User: A lone cysteine sits on a strand in the site I want to cover, on an AMMECR1 domain-containing protein from Bacteria candidate phyla. How does my minibinder meet this surface?

Target sequence: MRKENKIYLLKLARESISDYFENKNTAFLDKQDNELTEKNGCFVTLKLNGDLRGCIGYIEGVEPITSAVITMAREAAFSDPRFYPLSQNELNEIEIEISILTPLIKVKKIEEIIVPGDGLLVRNGYQSGLLLPQVAVEWKYNREQFLSQTCIKAGLDRKCFLSAETKIFRFQAEIFSEIELIN

Starting binder: NKREEVQKKLHELFQKHRDKMKELEEKNPDDDEAFKKLREEFREEFEEIKKEYPDYFNVFFIQ

Backbone model:
């Protein structure tokens, strides 16, 4: 994705949160750009003083990236059940990070998983869990450790990837933040 | 289709939760137990949707 579009999406996410306090709907510009109109998985992460403040996203594209960023920014700020709703005092202190996901690819053999590089989703019945690619980098997981942690995230046995009933998917993410791109 | 149905149910749940949180913040901003109860109710409803549509569930809280 071009840097101009990354900056636009970061500003759009911040505008979406700011507009909520003013009871306004956020409009996106009519840009004729495929990068912005594609339907990708998308996560918006809010950090406060380096700590997680909210993070919500879609794993698969159900709407254009611009629309998804507007929605996910508000959900991360005001609807993440792990936190109180973002206060207006916090608005100027948060950092926004956006992750744009590639389409999910079903894993047939665990050797197909590239660590570092891939994110993982596991599903077994109604139980599911997801880890973004940066988690494996941050914690220095090898492939088997990354699989095990994804299983645990789903509430499954740490070796859930040995079960034939467990579906495993891999993806990649393009990650960018206000600290990185907006000075 | 079922993916659209899940998306609609999740949108409605998030909207309901936001509205309740906003109302609580306006009326009783220091009531930590009420906020905790709303978060628990949201989590329970969220898990029920996940159980009903396990192959079509698309929204995650992560990190």
């Amino acid at each position: 994705m071009r840097k101009e579009n990354k900056i636009y999406l970061l500003k759009l996410a911040r505008e979406s949160i700011s507009d909520y306090f003013e009871n306004k709907n956020t409009a996106f510009l009519d840009k004729q750009d495929n990068e912005l109109t594609e339907k990708n998985g998308c996560f918006v992460t809010l950090k406060l003083n380096g700590d997680l403040r909210g993070c919500i996203g879609y794993i698969e594209g159900v709407e254009p990236i611009t629309s998804a960023v507007i929605t996910m920014a508000r959900e991360a700020a005001f609807s993440d059940p792990r936190f109180y709703p973002l206060s207006q005092n916090e608005l100027n202190e948060i950092e926004i990070e956006i992750s744009i996901l590639t389409p999910l690819i079903k894993v047939k053999k665990i050797e197909e998983i590239i660590v570092p590089g891939d994110g993982l989703l596991v599903r077994n019945g109604y139980q599911s869990g997801l880890l973004l690619p940066q988690v494996a980098v941050e914690w220095k997981y090898n492939r088997e450790q990354f699989l095990s942690q994804t299983c645990i995230k789903a509430g499954l046995d740490r070796k859930c990837f040995l079960s034939a009933e467990t579906k495993i998917f891999r993806f990649q993410a393009e990650i960018f933040s206000e600290i990185e791109l907006i000075n | 289709n079922k993916r659209e149905e899940v998306q609609k149910k999740l949108h409605e749940l998030f909207q309901k939760h936001r509205d309740k949180m906003k109302e609580l913040e306006e009326k009783n901003p220091d009531d930590d137990e009420a906020f905790k109860k709303l978060r628990e109710e949201f989590r329970e409803e969220f898990e029920e949707i996940k159980k009903e549509y396990p192959d079509y569930f698309n929204v995650f809280f992560i990190q």

Advisor: All the structures and binding outcomes here are computed predictions, not measured results. The binder has two helices followed by a short strand and tail. Its Asn58, Phe60 and Ile62 pair backbone to backbone with target Ile59, Gly57 and that cysteine, Cys55. The binder's helices cover the stretch from target Glu75 to Pro85, and the end of the second reaches target Tyr126.

User: What does Lys22Gln do in the binder's first helix?

Advisor: It is disfavored by the calculation. Lys22 hydrogen-bonds to target Asn23, and with glutamine the binder has no reliable placement. Glutamine can also form hydrogen bonds, so lysine's reach or charge may matter. The starting design remains the running best.

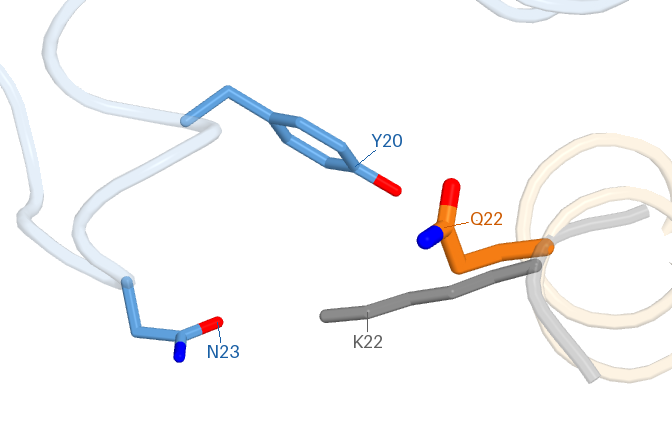
Lys22Gln is shown near target Tyr20 and Asn23, with the old side chain gray, the new one orange and target residues blue. Each close-up shows one of several predicted models, with close polar atoms joined by dashes; the text follows the consensus of the predictions, so the two can differ.

User: How about Phe42Tyr, in the second helix?

Advisor: That is a predicted loss. Phe42 rests against target Pro81, a common pairing of aromatic and proline rings. The variant's position is uncertain, so I can only infer that a hydroxyl suits this spot poorly.

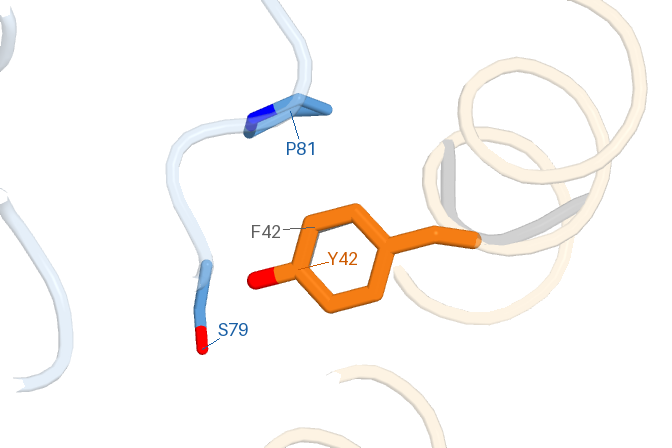
Phe42Tyr is laid onto the earlier pose beside target Ser79 and Pro81.

User: And Gln63Tyr, at the binder's tip?

Advisor: The calculation disfavors it. Gln63 touches target Leu52, while the tyrosine version yields no dependable complex. The ring may be too bulky for the space around the tail.

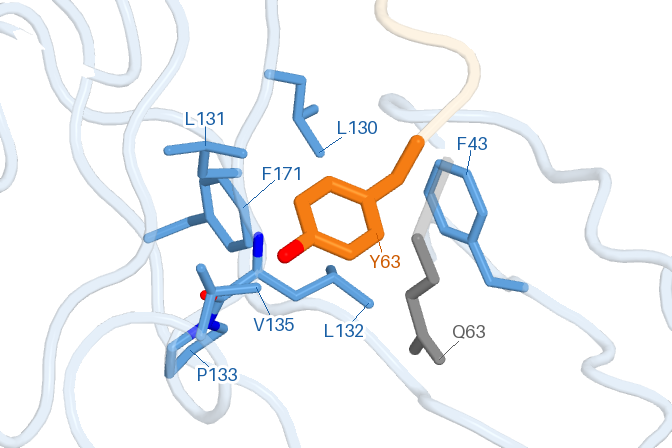
Gln63Tyr is overlaid on the earlier pose among target residues including Phe43, Leu130, Leu132 and Val135.

User: What happens with Phe42Glu?

Advisor: A loss is predicted. The ring that meets target Pro81 gives way to a carboxylate, and the binder cannot be placed with confidence. As with tyrosine, added polarity may be unwelcome here.

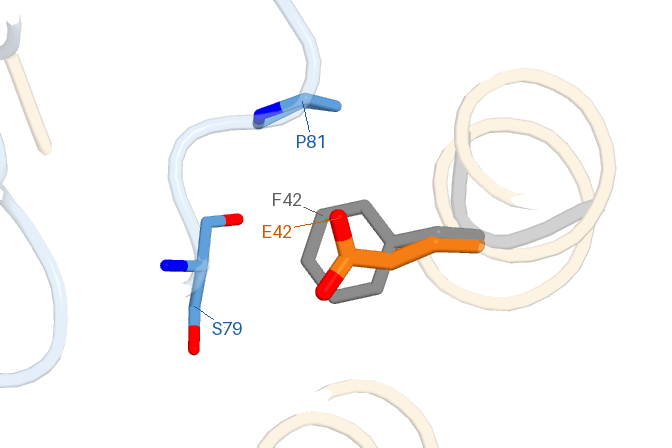
Phe42Glu is laid onto the earlier pose next to target Ser79 and Pro81.

User: How does Lys50Phe fare, late in the second helix?

Advisor: It is disfavored. Lys50 only grazes target Tyr126 and Ser128, and the phenylalanine variant has no trustworthy pose. Such faint contacts do not explain the result.

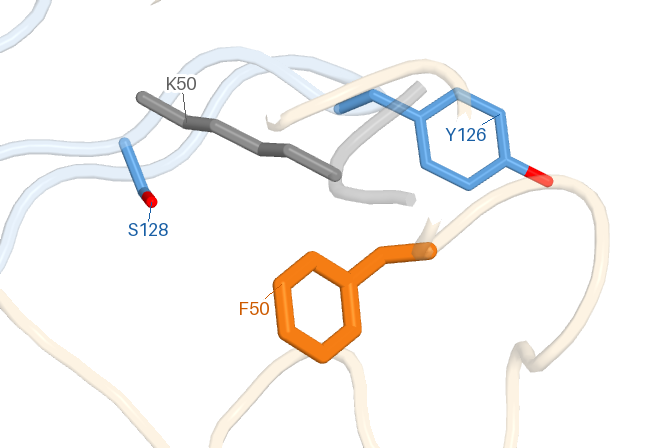
Lys50Phe appears with target Tyr126 and Ser128.

User: What about Phe14Arg, in the first helix?

Advisor: This trial gives a predicted loss. Phe14 lies against Glu75 and Ser79 on a target helix. Arginine might seem a natural partner for that glutamate, but no reliable arrangement emerges, suggesting that nonpolar cover serves better here.

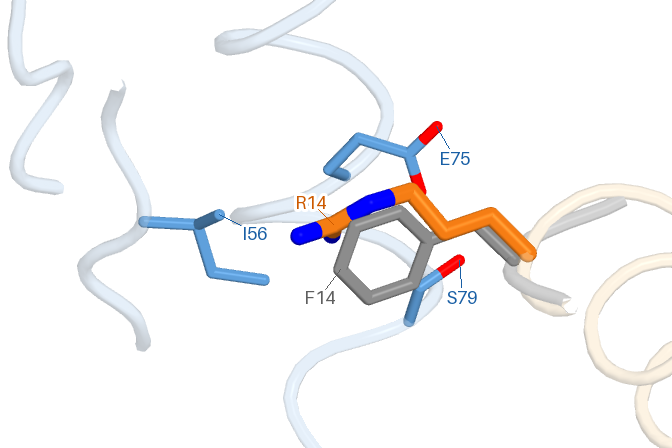
Phe14Arg is overlaid on the earlier pose with target Ile56, Glu75 and Ser79.

User: And Leu24His, further along that helix?

Advisor: It is favored by the calculation and becomes the running best. Leu24 has no steady contact, whereas histidine both leans on target Tyr84 and hydrogen-bonds to it, as a polar ring can. Binder Met21 and Glu25 also gather against that tyrosine, binder His17 moves from target Ser79 to Pro81, and binder Gln7 lets go of target Tyr58. The closer fit around Tyr84 probably outweighs what is given up.

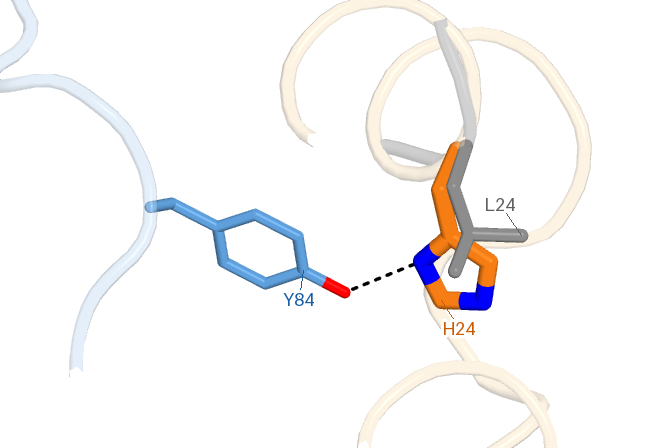
Leu24His is shown beside target Tyr84, with the old binder laid onto the new pose.

User: What does Ile62Gly do in the tail?

Advisor: It brings a predicted gain and is carried forward with His24. Isoleucine touches target Phe43, Cys55 and Leu132. Glycine gives up that packing, but keeps the backbone bond to Cys55 and adds one to Leu132. The backbone bond to target Arg82 passes from binder position 62 to Gln63, while binder Phe61 gains contact with target Asp80 and a backbone bond to target Lys153. Binder Arg3 loses its salt bridge to target Glu60. Glycine's small size and flexibility plausibly let the tail's backbone settle closer.

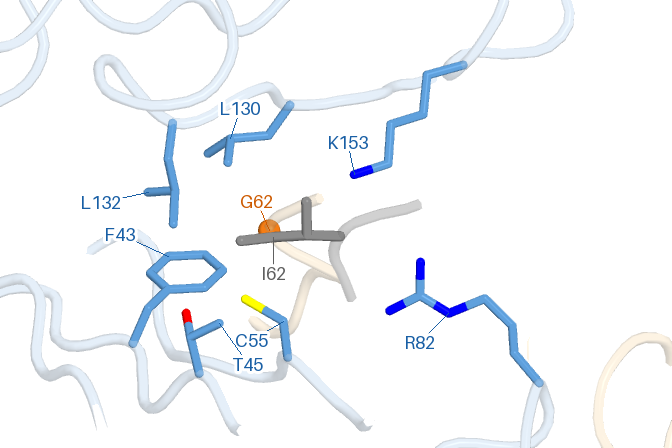
Ile62Gly is shown among target residues including Phe43, Cys55, Arg82, Leu132 and Lys153.

User: How does Lys50Val compare?

Advisor: The calculation disfavors it. Valine makes firmer contact with target Tyr126 than lysine does, while binder Phe61 loses target Asp80. Since phenylalanine also fares worse, position 50 may prefer a flexible, polar side chain.

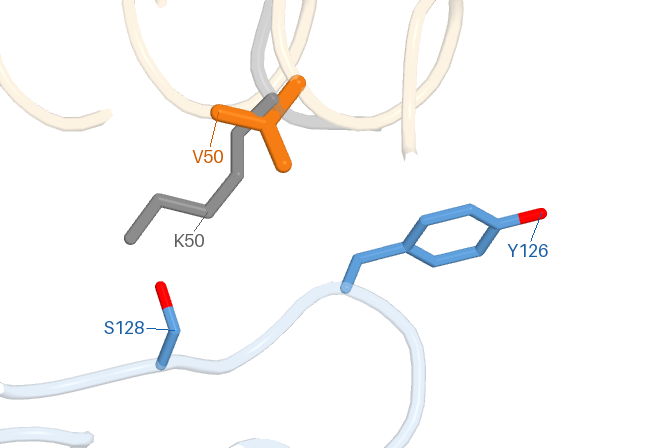
Lys50Val is drawn with target Tyr126 and Ser128.

User: What about Phe60Val, on the binder's strand?

Advisor: It is a predicted loss. Phe60 fills a largely nonpolar patch of target Phe43, Ile59, Leu121, Ser128, Gly129 and Leu130. Valine keeps the backbone pairing with target Gly57 but no longer reaches Leu121, Ser128 or Gly129, so it is probably too short. Binder Gly62 also trades its bond to target Leu132 for one to Arg82.

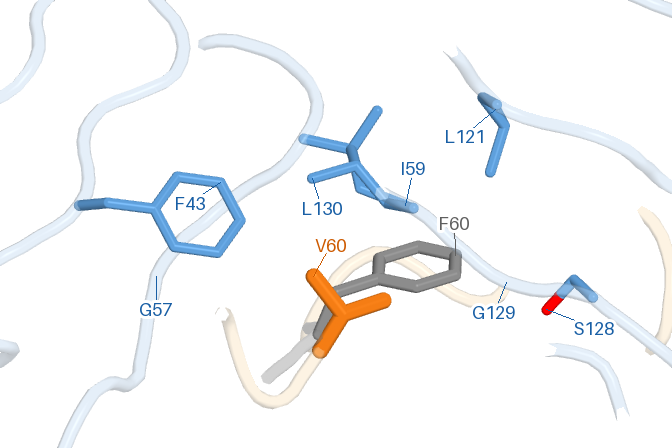
Phe60Val appears among target Phe43, Gly57, Ile59, Leu121, Ser128, Gly129 and Leu130.

User: And His11Phe, in the first helix?

Advisor: The calculation favors it, so it joins the running best. His11 has no consistent partner, while phenylalanine lies across Thr71, Met72 and Glu75 on the target helix. Binder Asn58 loses a hydrogen bond to the backbone of target Ile59, but burying a nonpolar ring against methionine and its neighbors likely more than compensates.

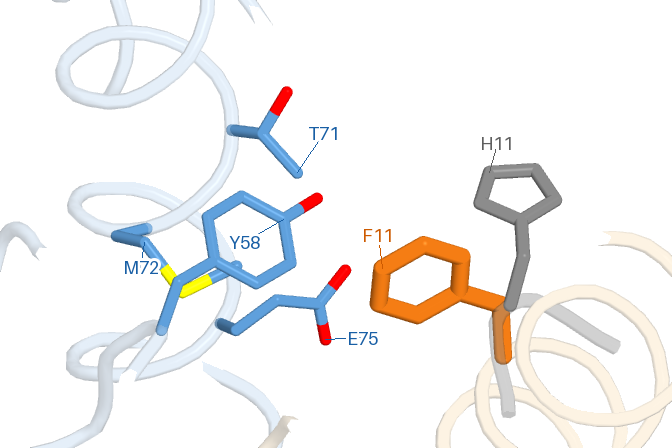
His11Phe is shown with target Tyr58, Thr71, Met72 and Glu75.

User: What does the charge reversal Glu25Lys do?

Advisor: The prediction is essentially unchanged, and the mutation is not kept. Both side chains lean from the first helix onto target Tyr84, which suggests that the contact depends little on charge. Binder Phe61 loses its contact with target Asp80 at no evident cost.

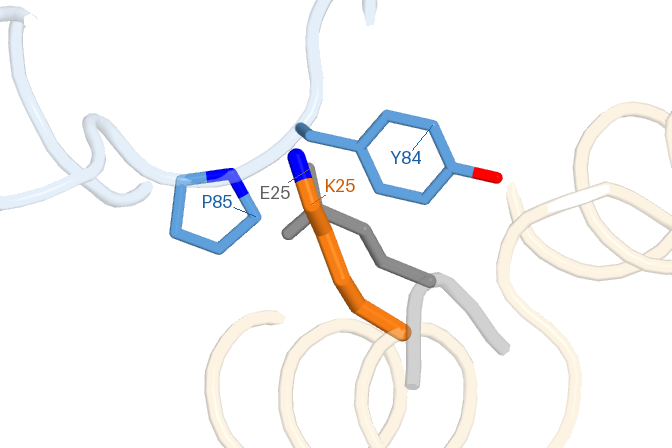
Glu25Lys is drawn beside target Tyr84 and Pro85.

User: How about Val59Ile, on the binder's strand?

Advisor: A gain is predicted, and Ile59 enters the running best. Valine and isoleucine both touch target Tyr58, so the contacts do not explain the difference. Isoleucine retains the branching that suits a strand, and its extra carbon may cover the ring more fully.

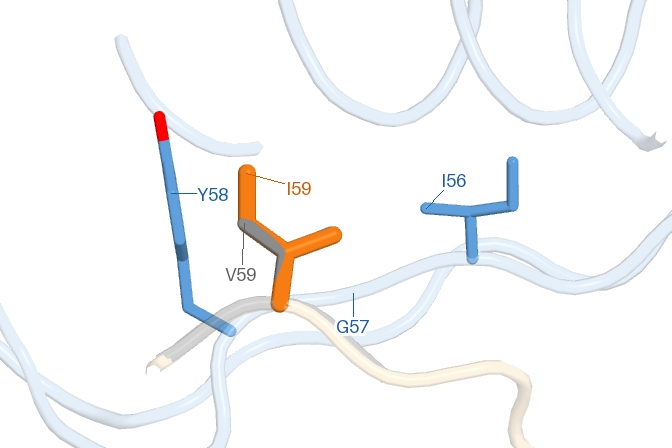
Val59Ile appears alongside target Ile56, Gly57 and Tyr58.

User: What does Phe60Val do on this background?

Advisor: It is strongly disfavored by the calculation. Of the patch that phenylalanine covers, valine retains only target Phe43 and Ile59, now losing Leu130 too, although the backbone pairing with Gly57 survives. Binder Gly62 again swaps target Leu132 for Arg82, and binder Gln63 loses its contact with target Cys55 and its backbone bond to Lys153. The large ring seems to help seat the whole tail.

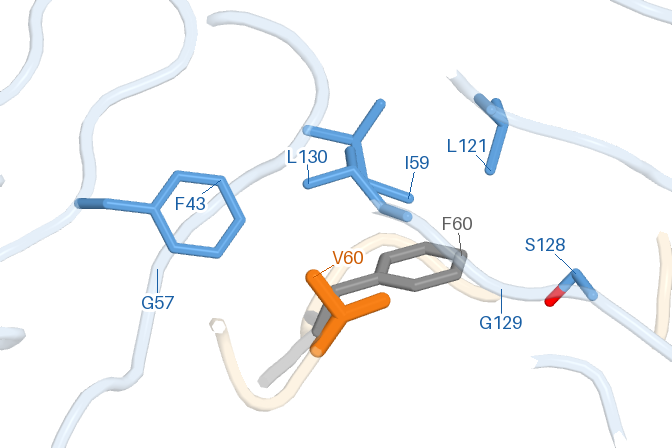
Phe60Val is shown with target residues including Phe43, Ile59, Leu121 and Leu130.

User: And Glu25Lys on this background?

Advisor: It comes out about level, so Glu25 stays. Either residue touches target Tyr84. Elsewhere, binder Lys50 gains a hydrogen bond to target Ser128 and binder Phe60 slips off target Gly129, with no clear net effect.

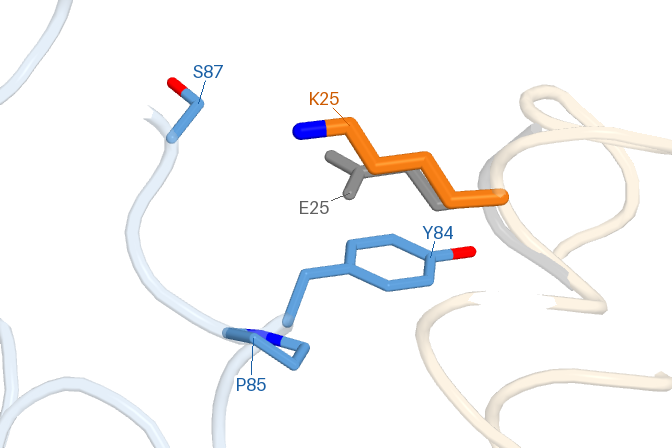
Glu25Lys is drawn near target Tyr84, Pro85 and Ser87.

User: How does Phe42Lys fare?

Advisor: The predicted loss is large. Lysine still touches target Pro81, and even adds contact with Ser79 and a hydrogen bond to its backbone. However, binder Phe11 loses contact with target Tyr58, and binder Asn58 loses packing against target Glu60. Together with tyrosine and glutamate, this suggests that position 42 needs a nonpolar ring, for which a new hydrogen bond is no substitute.

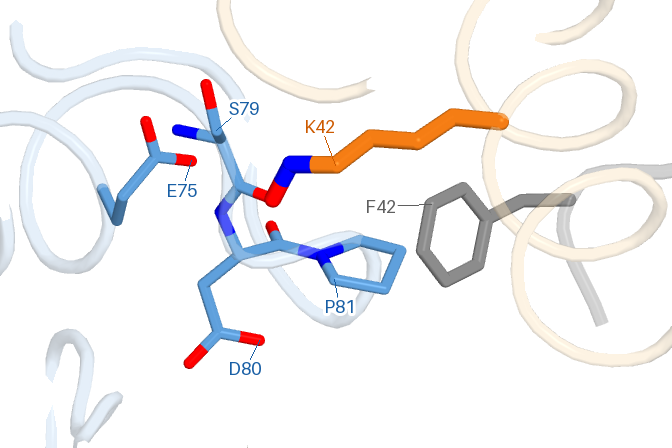
Phe42Lys appears with target Glu75, Ser79, Asp80 and Pro81.

User: What about Phe14Leu?

Advisor: The calculation is neutral on it, and Phe14 stays. Leucine keeps the contact with target Ser79 but not Glu75. Binder Arg18 loses its salt bridge to target Glu75 and its hydrogen bond to Tyr20, while binder His17 and Asn58 gain bonds to the backbones of target Pro81 and Ile59. These changes may cancel, and unlike arginine, leucine keeps the position nonpolar.

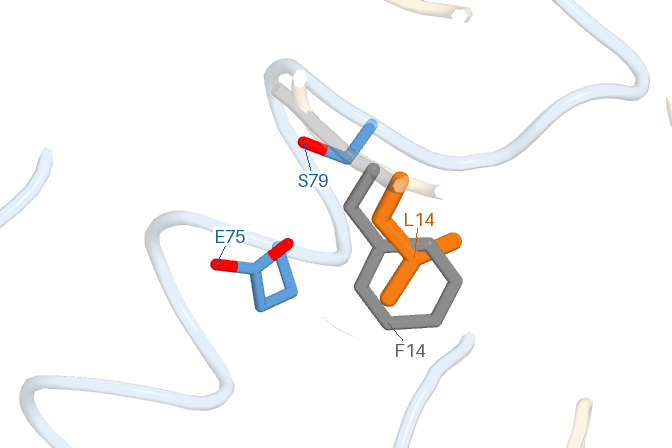
Phe14Leu is shown against target Glu75 and Ser79.

User: And Glu25Leu?

Advisor: It makes little predicted difference and is not adopted. Leucine keeps the contact with target Tyr84 and adds Pro85, while binder Arg18 gains contact with target Ser79 but loses its bond to Tyr20. Acidic, basic and nonpolar residues all appear acceptable here.

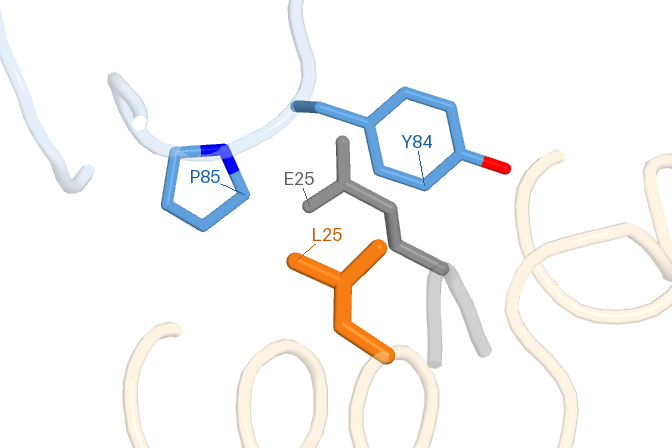
Glu25Leu is drawn next to target Tyr84 and Pro85.

User: Which design comes out best overall?

Advisor: The one carrying His11Phe, Leu24His, Val59Ile and Ile62Gly. It shows a large predicted gain over the start, and its interface is modelled with confidence.

Final binder: NKREEVQKKLFELFQKHRDKMKEHEEKNPDDDEAFKKLREEFREEFEEIKKEYPDYFNIFFGQ

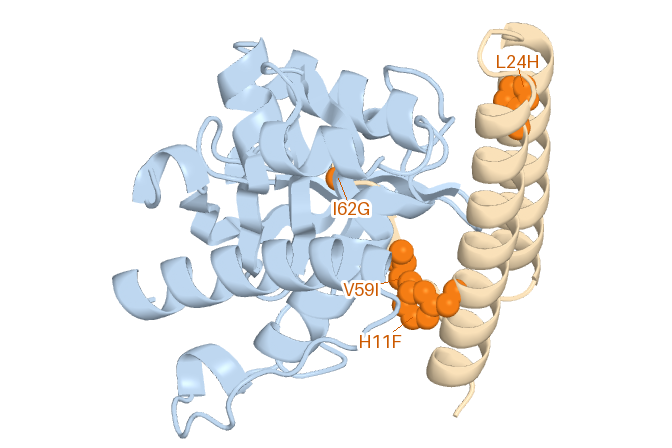
The final complex has the target in pale blue and the binder in pale orange, with side chains that differ from the start as orange spheres.

User: What does this target want from a binder?

Advisor: The predictions favor a strand and tail that pair with the target backbone from Cys55 to Ile59. Along that stretch, they prefer binder Ile59 against target Tyr58, a large ring at binder position 60 in the patch around target Phe43, Leu121 and Leu130, and glycine at 62, where the backbone can bond to target Leu132.

On the binder's helices, they favor Phe11 over target Met72, Phe42 against target Pro81, and a hydrogen-bonding ring, His24, beside target Tyr84. Binder position 14 accepts phenylalanine or leucine, and position 25 tolerates varied chemistry.

The calculations argue against shrinking binder Phe60 to valine, putting polar or charged groups at 42, or making Lys50 hydrophobic. They also disfavor arginine at 14, glutamine at 22 and tyrosine at 63, though the reasons there are less certain because those variants have no reliable pose.